Interviewer: The target is the DUF2442 domain-containing protein from Clostridium perfringens: MSHIFLGVAPLDGYLLKFYLNSGGFALLDMKPFLEQGDFIILKDLKLFKTVKLDELQGIEWDSVNLSLSRDTIIANMY

The starting antibody Fv, numbered sequentially along each chain (HC heavy, LC light), is: VH: EVQLQQSGAELVKPGASVKISCKASGYTKTRPPMNWVKQSRGKSLEWIGYIIADTGDTNYNQRFKGKATLTVDKSSSTAYIQLNSLTSEDSAVYYCARNYHWDHMIMYYWGQGTSVTVSS VL: DIVMTQTTSSLSASLGDRVTISCRASQDVGYKLNWYQQKPDGTVKLLLYYYDLLASGVPSRFSGSGSGTDYSLTISNLEPEDIATYYCQQDFGSPVTFGGGTKLEIK

Designer: The structures and binding effects here are computed, so treat them as plausible estimates rather than measurements.

Interviewer: What does HC Y100R + LC Y49M do?

Designer: Predicted binding is reduced. In the baseline, both tyrosines rest against target L56, and HC Y100 hydrogen-bonds to the backbone of target E55. The variant has no reliable pose, so its contacts are unknown.

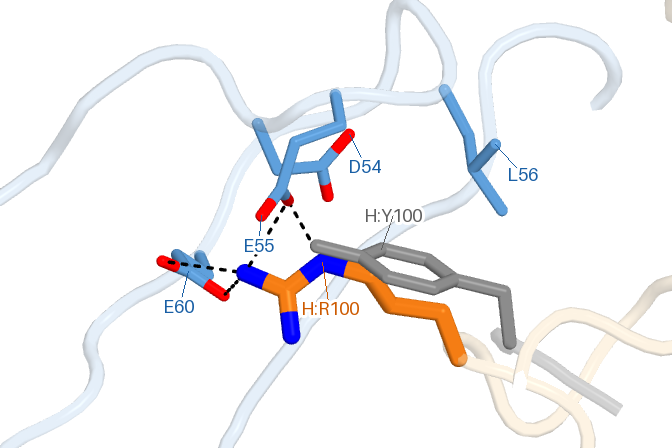
HC Y100R near target D54, E55 and L56, with the old side chain gray, the new one orange and target residues blue. Here and below, any dashes link polar atoms that lie close in one sampled model; the discussion ignores those that don't recur across predictions.

Interviewer: And HC Y100F + HC H101S?

Designer: It underperforms in silico, again without a trustworthy pose. Phenylalanine lacks tyrosine's hydroxyl, and serine may be too short to replace HC H101's hydrogen bond to target D54. Either could matter.

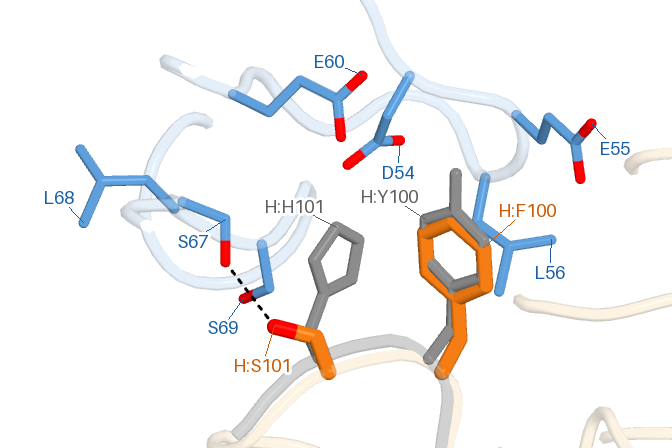
HC Y100F + HC H101S beside target D54, E55 and S69.

Interviewer: What about HC H104S + LC A55V?

Designer: Predicted binding improves, making this the baseline. HC 104 only grazes the target before and after, and LC 55 makes no lasting contact. However, HC H101 now nestles against target D54, L56 and L68, while LC L46 leaves target L56. The benefit may be indirect, through a better-seated loop.

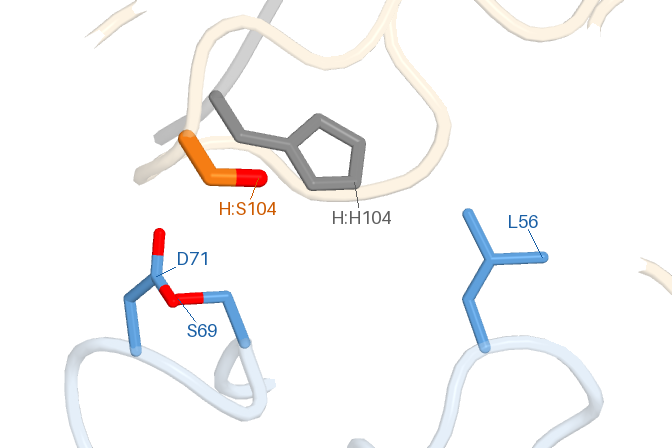
HC H104S with target L56, S69 and D71.

Interviewer: How does HC T28Q + HC Y100W + LC Y50D fare?

Designer: It is a poorer predicted binder. HC 28 stays out of contact. HC W100 keeps the packing but hydrogen-bonds to target D54 instead of the E55 backbone. LC D50 trades ring packing on target R70 for a salt bridge, but lies near target D71, where repulsion may offset the gain.

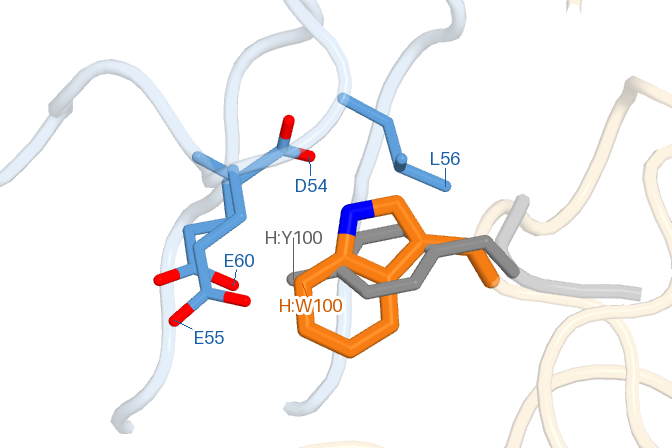
HC Y100W alongside target D54, E55 and L56.

Interviewer: What happens with LC D52K + LC L53T?

Designer: Predicted binding falls sharply, and no dependable pose emerges. LC D52 normally hydrogen-bonds to target S2, including its backbone, while LC L53 lies against target S2 and R70. Lysine cannot accept those bonds, and threonine offers less nonpolar surface, which plausibly loosens this patch.

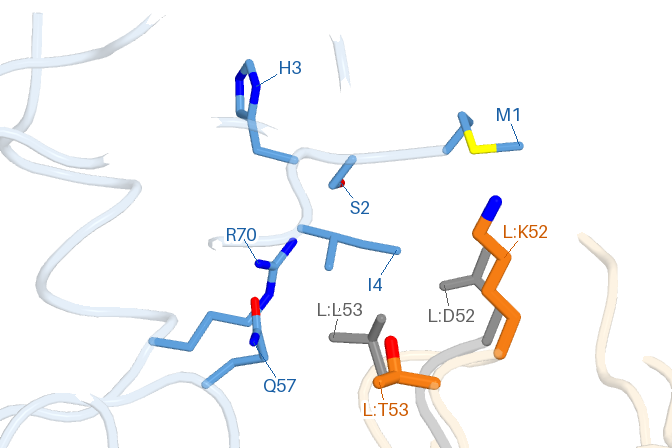
LC D52K + LC L53T near target S2 and R70.

Interviewer: And HC Y100F + HC D103T?

Designer: This is a far poorer predicted binder, with an uncertain pose. Besides removing the tyrosine hydroxyl, it takes away a carboxylate that hydrogen-bonds to target S69 and T72. Threonine, shorter and neutral, probably substitutes badly, though the swaps cannot be separated.

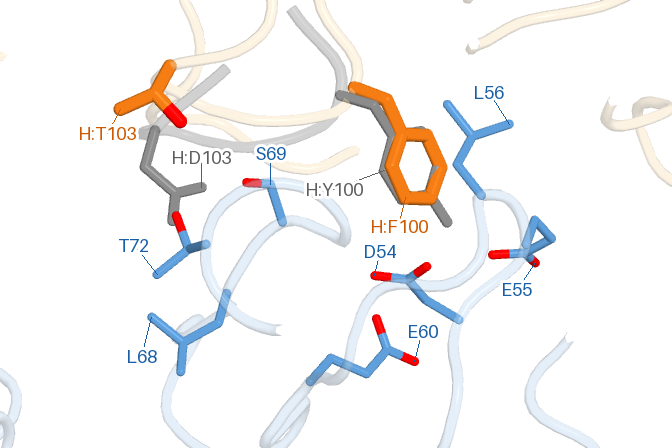
HC Y100F + HC D103T with target E55, S69 and T72.

Interviewer: What comes of LC Y49M + LC L53V?

Designer: It underperforms the baseline in silico. Methionine preserves the contacts with target L56 and Q57, but the shorter valine leaves target S2 and R70 for I4. HC Y100 also loses its bond to the target E55 backbone, suggesting a disturbance beyond the swapped positions.

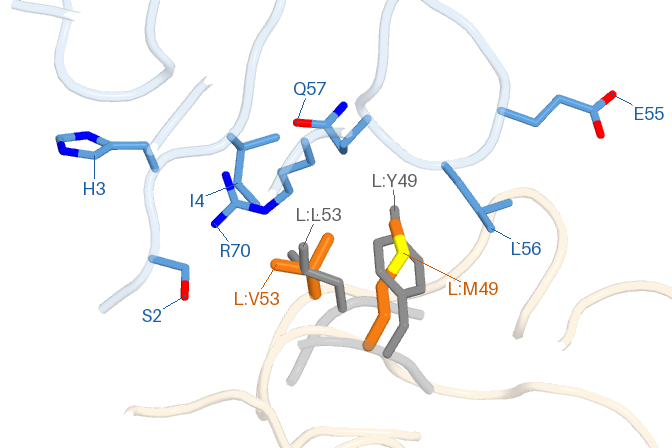
LC Y49M + LC L53V among target S2, I4, L56, Q57 and R70.

Interviewer: How about HC D54Y + HC W102P + LC G93S?

Designer: Predicted binding improves greatly, and all three swaps enter the baseline. HC Y54 reaches target D38, which the aspartate did not. HC P102 gives up tryptophan's packing on target F39 and its bond to the S67 backbone, merely brushing S67. LC 93 touches nothing steadily either way. Proline might stiffen the loop favorably, but contacts alone don't explain so large a gain.

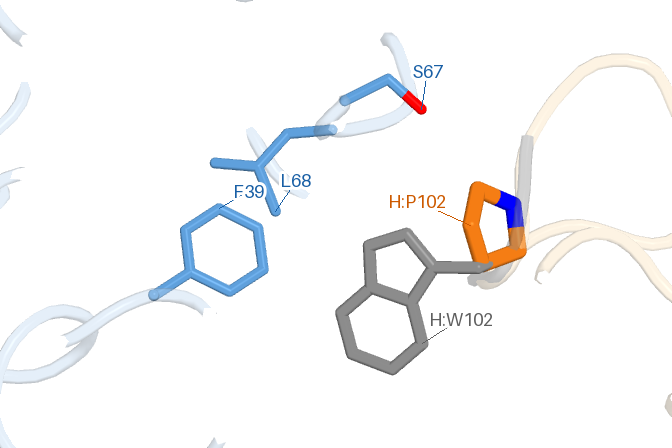
HC W102P next to target F39 and S67.

Interviewer: And HC T28V + LC Y31N?

Designer: It outperforms in silico and becomes the baseline. Neither position holds a target contact, before or after. HC Y27 now leans on target D62 while HC Y54 leaves target D38, so a shift in the loops may be responsible.

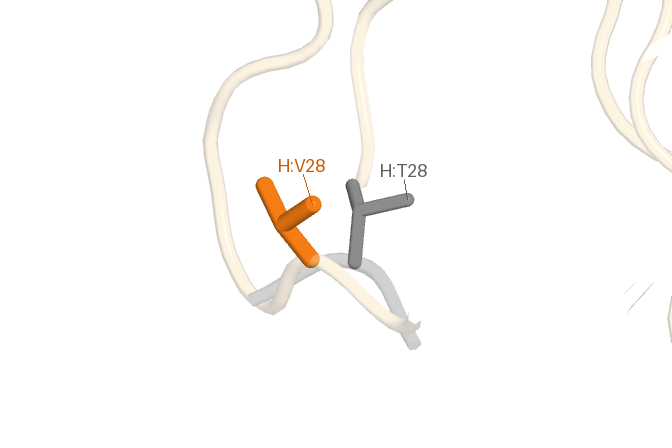
HC T28V, with no target residue close enough to draw.

Interviewer: What does HC T30H + LC Y51S + LC D52H give?

Designer: Reduced predicted binding. Where threonine only skimmed target N65, HC H30 hydrogen-bonds to target E60 and N65 and touches S67. But the LC swaps lose bonds to the backbone of target M1 and S2. The salt bridge from LC K32 to target D71 also goes, as does HC Y27's packing on target D62. These losses seem to outweigh the gains.

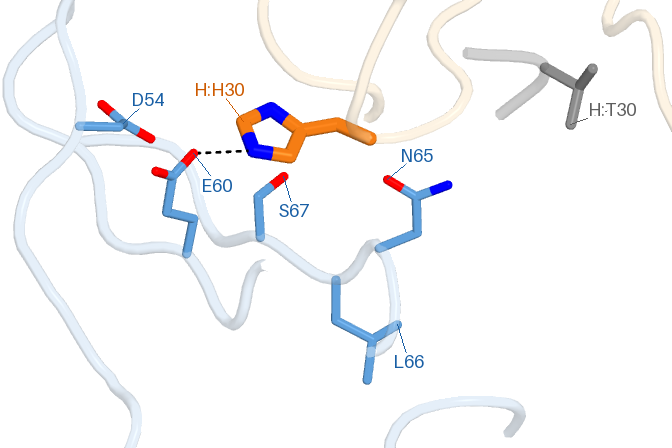
HC T30H near target E60, N65 and S67, with the old binder laid onto the new pose.

Interviewer: What about HC T30I + LC Y51A?

Designer: Predicted binding drops steeply. Isoleucine skims target N65 much as threonine does. Alanine loses the bond to the target M1 backbone, and neighboring LC D52 loses its bond to the S2 backbone. A weaker hold on the target's N-terminus may outweigh a new bond from HC Y54 to target D38.

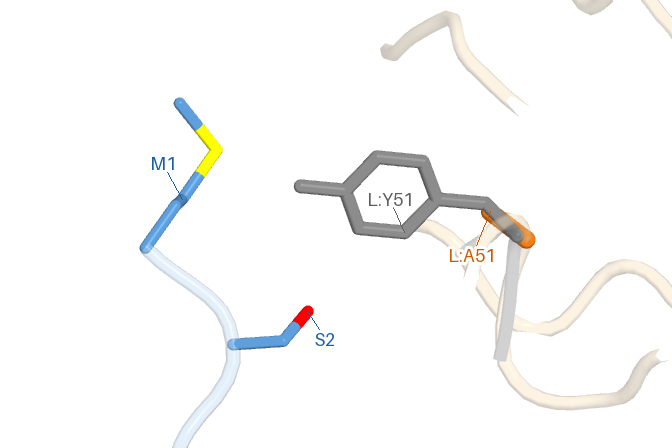
LC Y51A beside target M1 and S2.

Interviewer: And HC T30I + LC D91G?

Designer: It is a poorer predicted binder. Glycine removes a negative charge near target D71, and LC Y50 gains contact there, which both look helpful. HC I30 again only brushes target N65. The contacts don't explain the decline; the isoleucine or glycine's flexibility could be the cost.

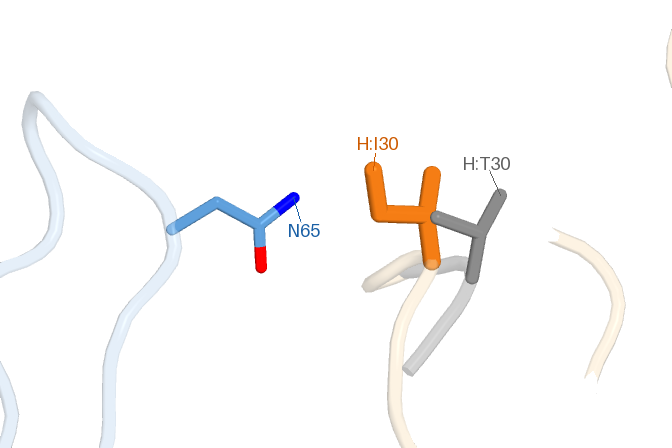
HC T30I next to target N65.

Interviewer: How does LC Y50W + LC Y51M compare?

Designer: Predicted binding is essentially unchanged, so the baseline stays. Tryptophan covers target D71 as well as R70, while methionine loses the bond to target M1 and just grazes S2. These effects may cancel, or bulk at LC 51 may matter more than that bond.

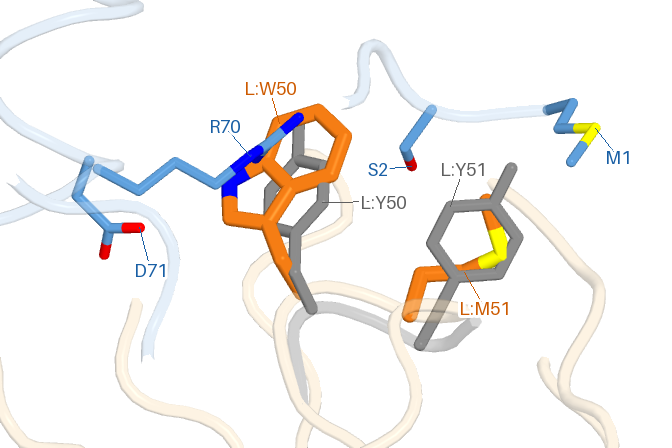
LC Y50W + LC Y51M with target M1, S2, R70 and D71.

Interviewer: What of HC Y27E + HC I106V + LC L53G?

Designer: It underperforms badly in silico. Glutamate replaces tyrosine's packing and hydrogen bonds at target D62 with a like charge. Valine scarcely reaches target L56, which isoleucine covers. Glycine abandons target S2 and R70, and LC Y51 loses its bond to target M1. Any of these could contribute.

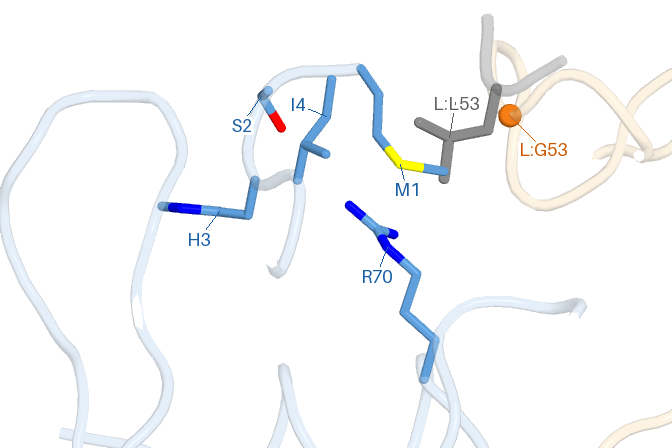
LC L53G near target M1, S2 and R70.

Interviewer: And HC K29N + HC R31G + HC Y100H?

Designer: Predicted binding is greatly reduced. The salt bridges from HC K29 to target E60 and HC R31 to target D38 vanish; asparagine only rests on target N65, and glycine makes no steady contact. HC H100 still bonds to target E55, but no longer to its backbone. Stripping positive charge from a loop facing acidic residues is a likely cause.

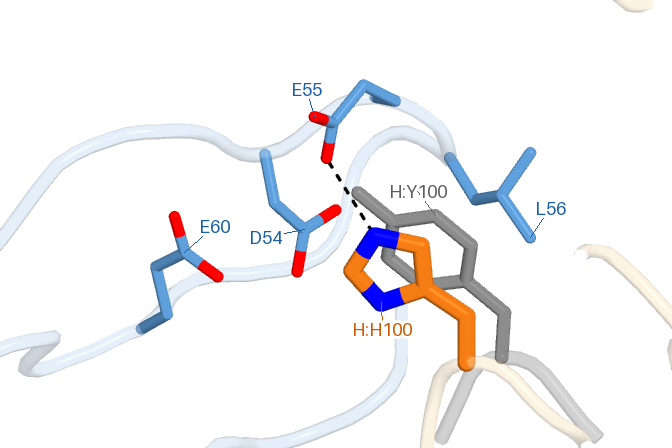
HC Y100H with target D54, E55 and L56.

Interviewer: Which design is best overall?

Designer: The one carrying HC T28V + D54Y + W102P + H104S and LC Y31N + A55V + G93S. It is a far better predicted binder than the start, with a confidently modelled interface: VH: EVQLQQSGAELVKPGASVKISCKASGYVKTRPPMNWVKQSRGKSLEWIGYIIAYTGDTNYNQRFKGKATLTVDKSSSTAYIQLNSLTSEDSAVYYCARNYHPDSMIMYYWGQGTSVTVSS VL: DIVMTQTTSSLSASLGDRVTISCRASQDVGNKLNWYQQKPDGTVKLLLYYYDLLVSGVPSRFSGSGSGTDYSLTISNLEPEDIATYYCQQDFSSPVTFGGGTKLEIK

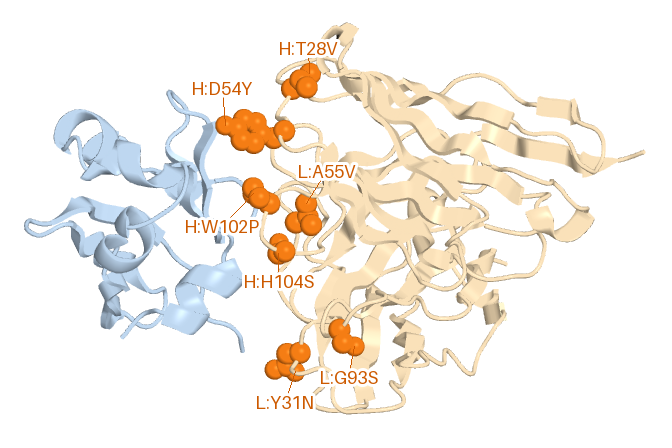
The whole final complex, target pale blue and binder pale orange, with changed side chains as orange spheres.

Interviewer: So what does this target want?

Designer: The predictions favor positive side chains at HC 29 and 31 facing target E60 and D38, lysine at LC 32 facing D71, and tyrosine at HC 27 against D62. They favor aromatic or sizeable nonpolar residues around target L56: HC Y100, H101, I106 and Y108, and LC Y49. Hydrogen bonds come from HC Y100 and Y108 to target E55, HC H101 to D54, HC D103 to S69 and T72, and LC D52 to S2. Large rings suit LC 50 against target R70.

They disfavor replacing HC Y100, shrinking LC Y51 or L53, and adding acids near target D62 or D71. The gains come from positions outside the final contact core. Since swaps always come in groups, each single-position preference remains an inference.